The target is the bacterial tRNA threonylcarbamoyladenosine biosynthesis protein TsaE.

Target sequence: MIFETATEQATIALGTQLARFLKPGSVVAFYGDLGTGKTTMIKGFARGLGVQETVKSPSFVIITEYQGRLPVYHIDLYRLKSTAELIEIGLEFYLHGDGVCLIEWADRAESFLPPNTIRIRLSLTPNGREISVEGLDPGLAQELKQLV

Starting binder sequence: MDEREAEEFIEDALRRGEPAAEFARRFAPFAKRMRRRFRAAGASPEEYRRAHARLKEMFLEAIRRLAEQ

Computed backbone of the complex, before any changes:
């Protein structure tokens, strides 16, 4: 399912709406080059989950935990290079948790992701961004397309 | 929450020198099942959060000890 957004605010709004479909244990994987809006869209997700704190890229911390209507684990794998590092940060414990995982640079951990992972790919276009969303229930994806 | 089951799981892994990757794959779903049973048995939201935090501590410590072998 494909969306187009012309502004940062529209990207945030899309994330906020998508957060409505997240459940305990949901995993959302974000793909795209630097500057495509992964963290911007994650701010939208966090807002939609009711997180009150300022959302920032976890970068050097790797995993930041917030509390919304569910626990929110913002995970940035940009700096990780090996499977051993993923094990040492405890990635699998978070993936089997009862909160929501929002994972930047998720290609670094592809073999760890559950089969029901929601996959979001962002790319730049001349007029904004193209955002591909996979792994949503088809009925819910149809409903969301009508609202955007 | 009764931590005994998790302690026994970790002790067995340490005794056998289980690779940390294999332990992580086995323990994380096991800990989720423990938390679900605890909630189903009537744990309050605060008790549930404490159990989650405690199992995370045990998991990460076990990973460190297994990696040192």
């Amino acid at each position: 399912m494909i969306f187009e957004t012309a502004t940062e605010q529209a990207t945030i709004a899309l994330g906020t709406q998508l957060a409505r479909f997240l459940k305990p244990g949901s995993v959302v994987a974000f793909y795209g080059d630097l500057g495509t809006g992964k963290t911007t869209m994650i701010k939208g997700f966090a807002r939609g989950l009711g997180v009150q704190e300022t959302v920032k890229s976890p970068s050097f911390v790797i995993i930041t935990e917030y509390q919304g209507r569910l626990p929110v684990y913002h995970i940035d794998l940009y700096r990780l290079k090996s499977t051993a590092e993923l094990i040492e940060i405890g990635l699998e414990f978070y993936l089997h948790g009862d909160g929501v995982c929002l994972i930047e640079w998720a290609d670094r951990a592809e073999s760890f992701l559950p089969p029901n992972t929601i996959r979001i790919r962002l790319s730049l276009t001349p007029n904004g961004r193209e955002i591909s969303v996979e792994g949503l229930d088809p009925g819910l994806a149809q409903e969301l397309k009508q609202l955007v | 929450m009764d931590e005994r089951e998790a302690e026994e799981f970790i002790e067995d892994a340490l005794r056998r020198g289980e690779p940390a990757a294999e332990f992580a794959r086995r323990f994380a779903p096991f800990a989720k099942r423990m938390r679900r049973r605890f909630r189903a048995a009537g744990a309050s939201p605060e008790e549930y959060r404490r159990a989650h935090a405690r199992l995370k501590e045990m998991f990460l410590e076990a990973i460190r000890r297994l990696a040192e072998q």

Nothing here was measured in a lab: every structure and outcome was computed.

## Step 1: A24K

A24, on the binder's second helix, only grazed the target's I87 and E92. The A24K variant was predicted to reduce affinity sharply. No reliable binding pose emerged. Lysine could in principle pair with E92, but it may be too long for this spot.

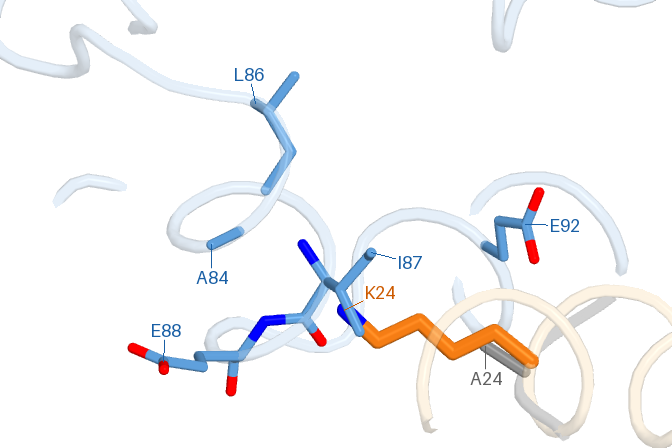
A24K laid onto the parent's pose near target I87 and E92, with the old side chain gray, the new one orange and target residues blue. Dashes in these pictures mark polar contacts in a single prediction; the text counts only contacts that most of the models share.

## Step 2: A24S

The same alanine, beside target I87 and E92, became serine. Introducing A24S raised predicted binding. S24 formed a hydrogen bond with E92, suggesting that a small hydroxyl could reach the carboxylate without crowding it. This variant became the parent sequence.

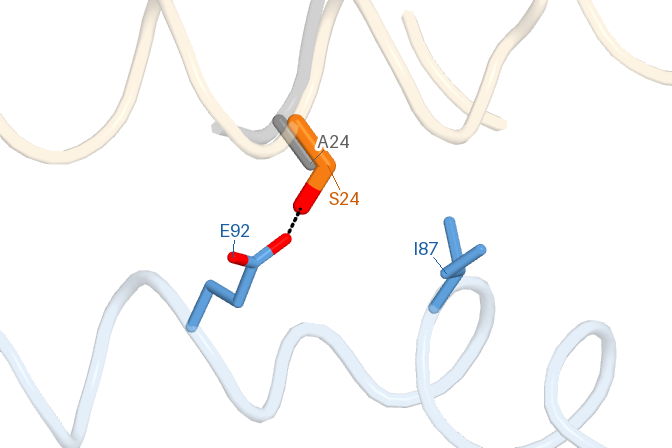
A24S with target I87 and E92.

## Step 3: A28L

One turn along the helix, A28 rested against target E92 and H96. Carrying A28L, the binder was expected to attach far less firmly. Leucine added contact with target F93, as did binder F27, but the binder's R25, P29 and L55 lost their interactions. The extra bulk probably shifted the helix out of place.

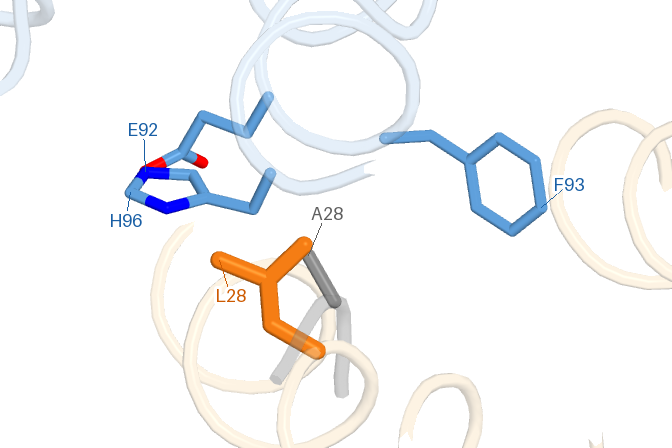
A28L with target E92, F93 and H96.

## Step 4: F59W

F59, on the binder's third helix, lay against target G90 and F93. F59W was a strongly affinity-reducing change in the prediction. Tryptophan kept both contacts and reached E92, but the backbone hydrogen bond between binder R25 and E92 disappeared. The larger ring may have intruded on that neighboring interaction.

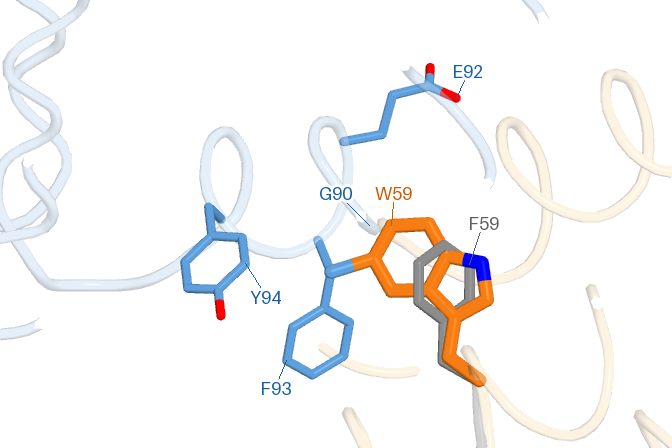
F59W with target G90, E92, F93 and Y94.

## Step 5: K56L/F59M

K56 leaned on target F93 and Y94, and F59 on G90 and F93. Introducing K56L/F59M greatly raised predicted binding. L56 kept both aromatic partners, while M59 touched only F93. Elsewhere, binder A21 met target I87 and binder R35 met F93.

Leucine plausibly suits the aromatic surface better than a charged lysine, and flexible methionine may let the helices settle closer. Neither edit was tried alone, so the credit is shared. Both entered the parent sequence.

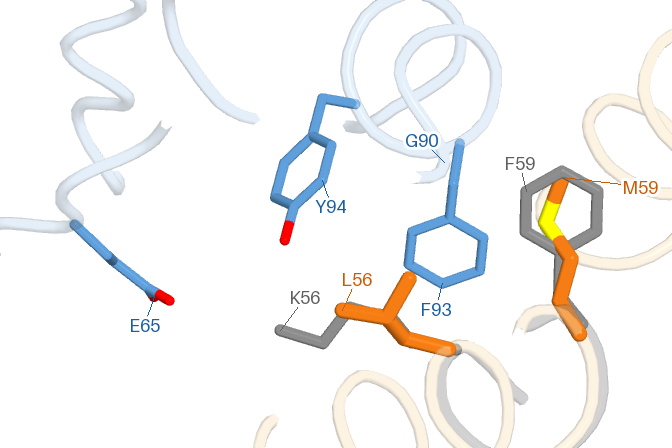
K56L/F59M with target E65, G90, F93 and Y94.

## Step 6: A20G/L60M

A20 brushed target I87, and L60 sat against I89. With A20G/L60M, the binder was predicted to hold much less firmly. G20 stayed marginally near I87, M60 only skimmed E88, and binder A21 lost its I87 contact. Glycine may have loosened the helix, or the lost I89 packing may have mattered.

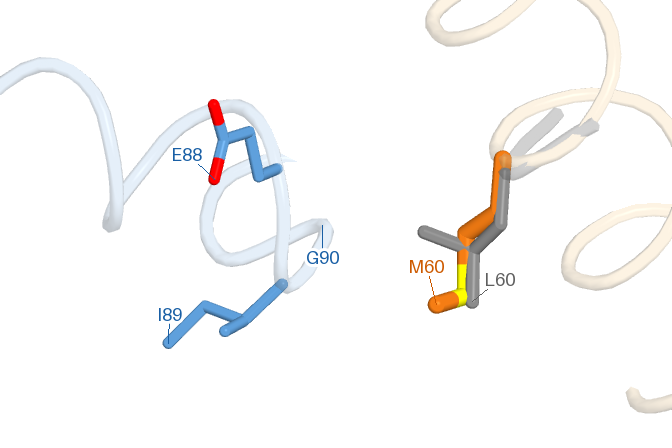
L60M with target E88, I89 and G90.

## Step 7: S24I/L55W

S24 hydrogen-bonded to target E92, and L55 pressed against F93. The S24I/L55W variant was computed to have far lower affinity. The complex had no dependable pose. Isoleucine removed the hydroxyl and both edits added bulk, so either could have spoiled the fit.

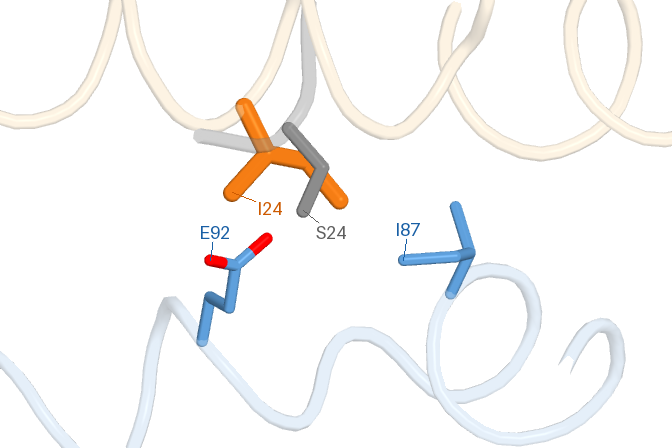
S24I laid onto the parent's pose, with target I87 and E92.

## Step 8: A31V/Y48A

A31 touched target F93, while Y48 donated a hydrogen bond to D98. Introducing A31V/Y48A lowered predicted binding steeply. The binder could not be placed with confidence. Valine might crowd F93, and alanine cannot make tyrosine's hydrogen bond, but the two effects could not be separated.

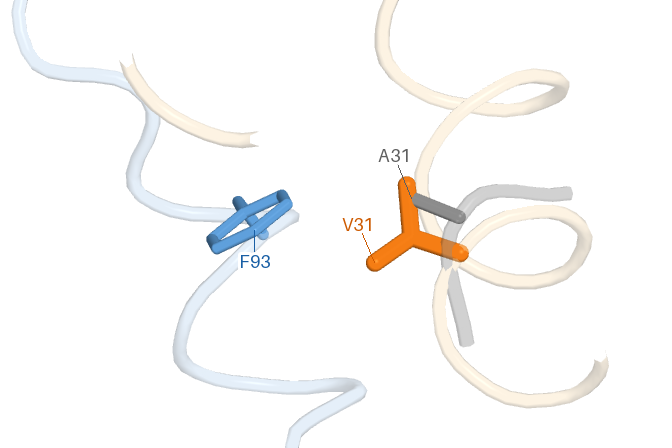
A31V with target F93.

## Step 9: L56F

L56 nestled against target F93 and Y94. Carrying L56F, the binder was expected to grip far more weakly. Phenylalanine kept both partners, yet binder S24 and R25 lost their hydrogen bonds to E92, and A31 left F93. The rigid ring seems to have disturbed the seating of the neighboring helix.

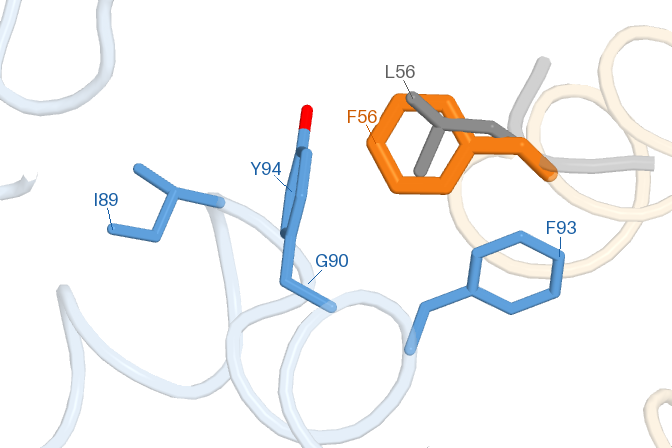
L56F with target I89, G90, F93 and Y94.

## Step 10: A20F/R35Y

A20 lay at the fringe of target I87, and R35 rested on F93. A20F/R35Y caused a large drop in predicted affinity. No convincing arrangement of the complex remained, so contacts cannot explain the result. Either new ring may have been hard to accommodate.

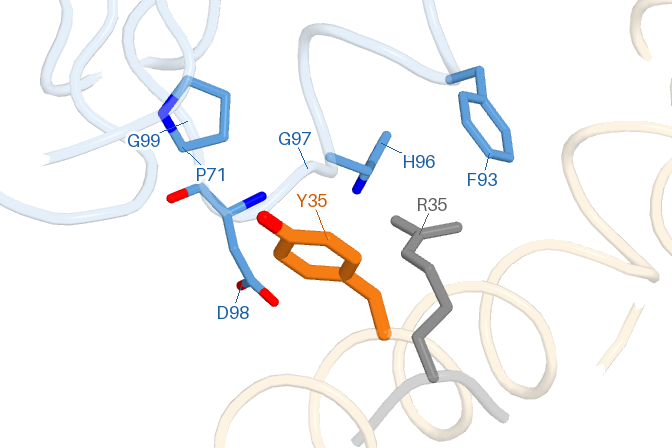
R35Y laid onto the parent's pose, with target F93, H96, G97 and D98.

## Step 11: R25K/P29S

R25 lay against target E92 and made a backbone hydrogen bond with it, while P29 touched H96. Introducing R25K/P29S lowered predicted binding, though less drastically than the earlier losses. Both new residues made only glancing contact, and binder S24 lost its bond to E92. Keeping the positive charge was not enough in this pair, perhaps because the shapes of arginine and proline mattered.

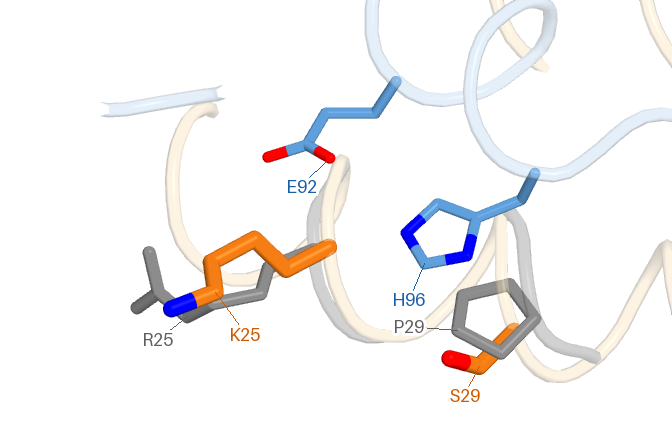
R25K/P29S with target E92 and H96.

## Step 12: P29N/L56F

P29 sat against target H96, and L56 against F93 and Y94. With P29N/L56F, the modelled binder attached much less firmly. N29 hardly reached H96, and binder S24 again lost E92. Binder F56 and M59 gained contact with target G90, and binder R36 paired with D98, evidently without compensating. L56F had already fared badly alone, so the effect of P29N stayed unclear.

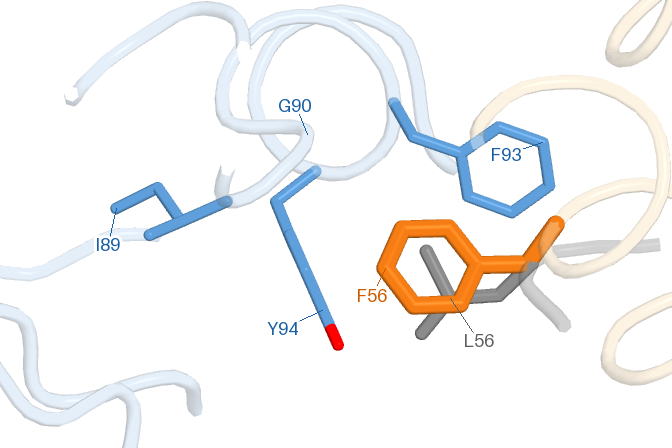
L56F with target I89, G90, F93 and Y94.

## Step 13: H52K

H52, on the third helix, hydrogen-bonded to target Y73 and touched F93. The H52K variant was predicted to enhance affinity. Lysine kept both interactions and added salt bridges to target E65 and D98, although binder R39 lost its own bridge to D98. A long, positively charged side chain likely suits this site, laying its carbons against F93 while its tip reaches the acids. H52K joined the parent sequence.

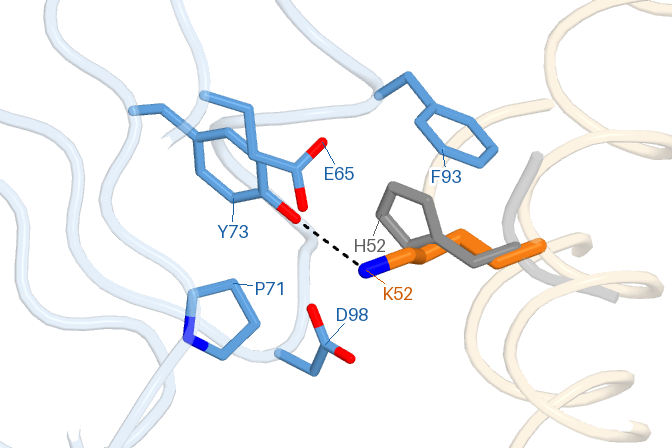
H52K with target E65, Y73, F93 and D98.

## Step 14: R50A

R50, also on the third helix, had no lasting contact with the target. Introducing R50A left predicted binding about the same. Alanine made no steady contact either, consistent with a position outside the interface. The edit was not kept.

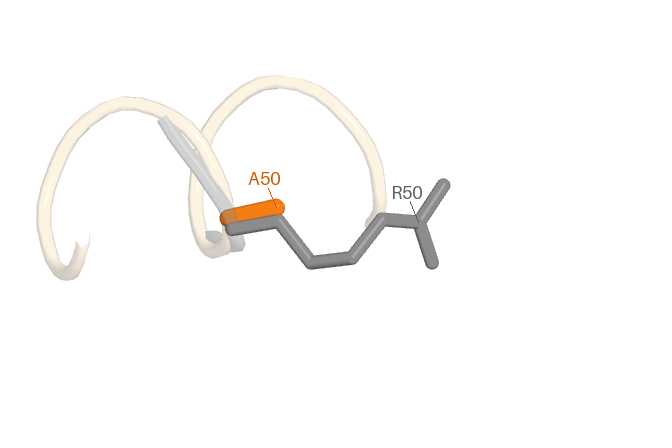
R50A, with no target residue close enough to draw.

## Step 15: K32R

K32 lay alongside target H96. Carrying K32R, the binder was expected to attach about as firmly as before. Arginine hydrogen-bonded to the H96 backbone, and binder R36 gained a salt bridge to target D98 while K52 lost one. These exchanges may have canceled out, and the parent sequence retained K32.

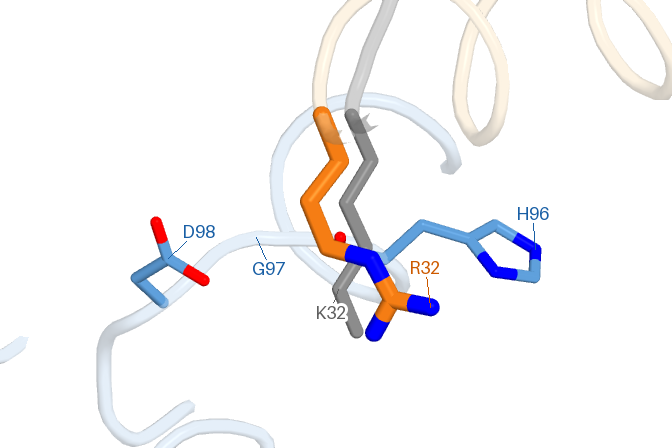
K32R with target H96, G97 and D98.

## Step 16: A28R/L56I

A28 fitted against target E92 and H96, and L56 against F93. A28R/L56I was computed to be a strongly affinity-reducing change. There was no trustworthy pose to inspect. Crowding by arginine would agree with the A28L result, though isoleucine's different branching could also have contributed.

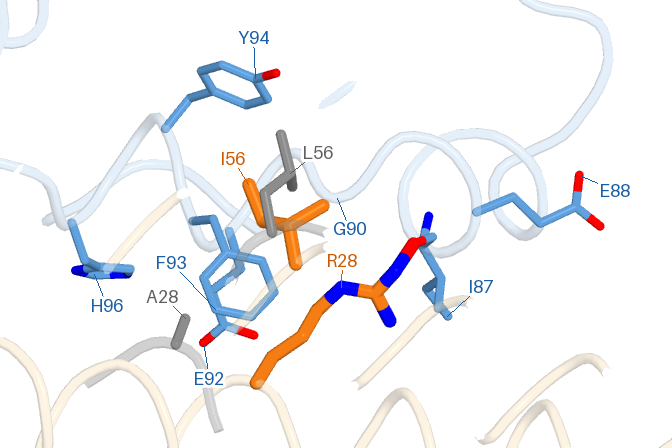
A28R/L56I with target E92, F93, Y94 and H96.

## Step 17: A31V/L60A

A31 contacted target F93, while L60 now only skirted E88, I89 and G90. Introducing A31V/L60A cut predicted binding severely. Again, no clear pose formed. Both variants containing A31V fared badly, casting suspicion on valine beside F93, but each also removed a large side chain elsewhere.

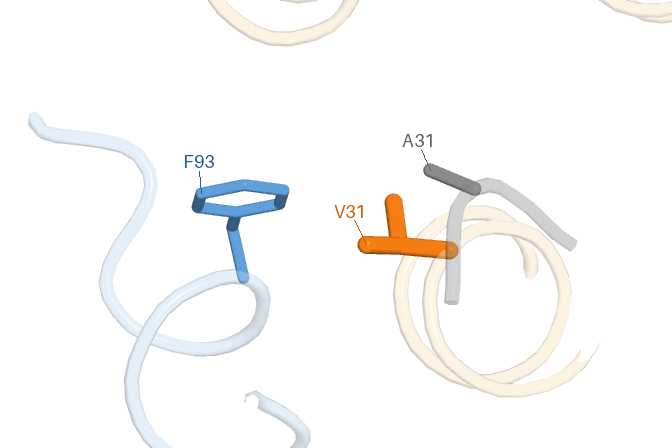
A31V with target F93.

## What the predictions favor

The best design came from step 13 and carried A24S/H52K/K56L/F59M. It had a confidently modelled interface and was predicted to bind far better than the start.

Final binder sequence: MDEREAEEFIEDALRRGEPAAEFSRRFAPFAKRMRRRFRAAGASPEEYRRAKARLLEMMLEAIRRLAEQ

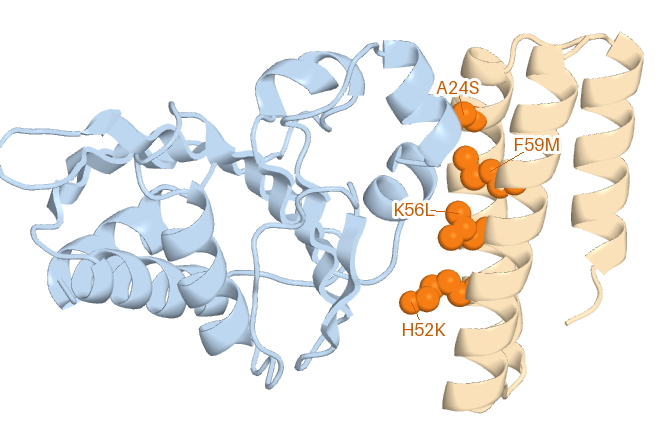
The final complex, with the target pale blue, the binder pale orange and side chains that differ from the start as orange spheres.

The predictions favor a close, largely nonpolar fit around the target's F93, supplied by binder A31, L55, L56 and M59, together with R35 and K52. Leucine at 56 and methionine at 59 helped as a pair, while enlarging either position with an aromatic ring hurt. Nearby, binder A21 and I63 cover target I87.

Around that center, the models prefer well-placed polar groups: a small hydroxyl at binder position 24 for target E92, and a lysine at 52 for E65, Y73 and D98. Binder R25, A28 and P29 appear worth keeping against target E92 and H96, and position 32 accepts lysine or arginine beside H96.

The main things to avoid are bulk at binder positions 24 and 28, probably also at 31, and changes that disrupt the hydrogen bonds to target E92. Several larger side chains gained contacts of their own while their neighbors lost theirs, and predicted binding fell.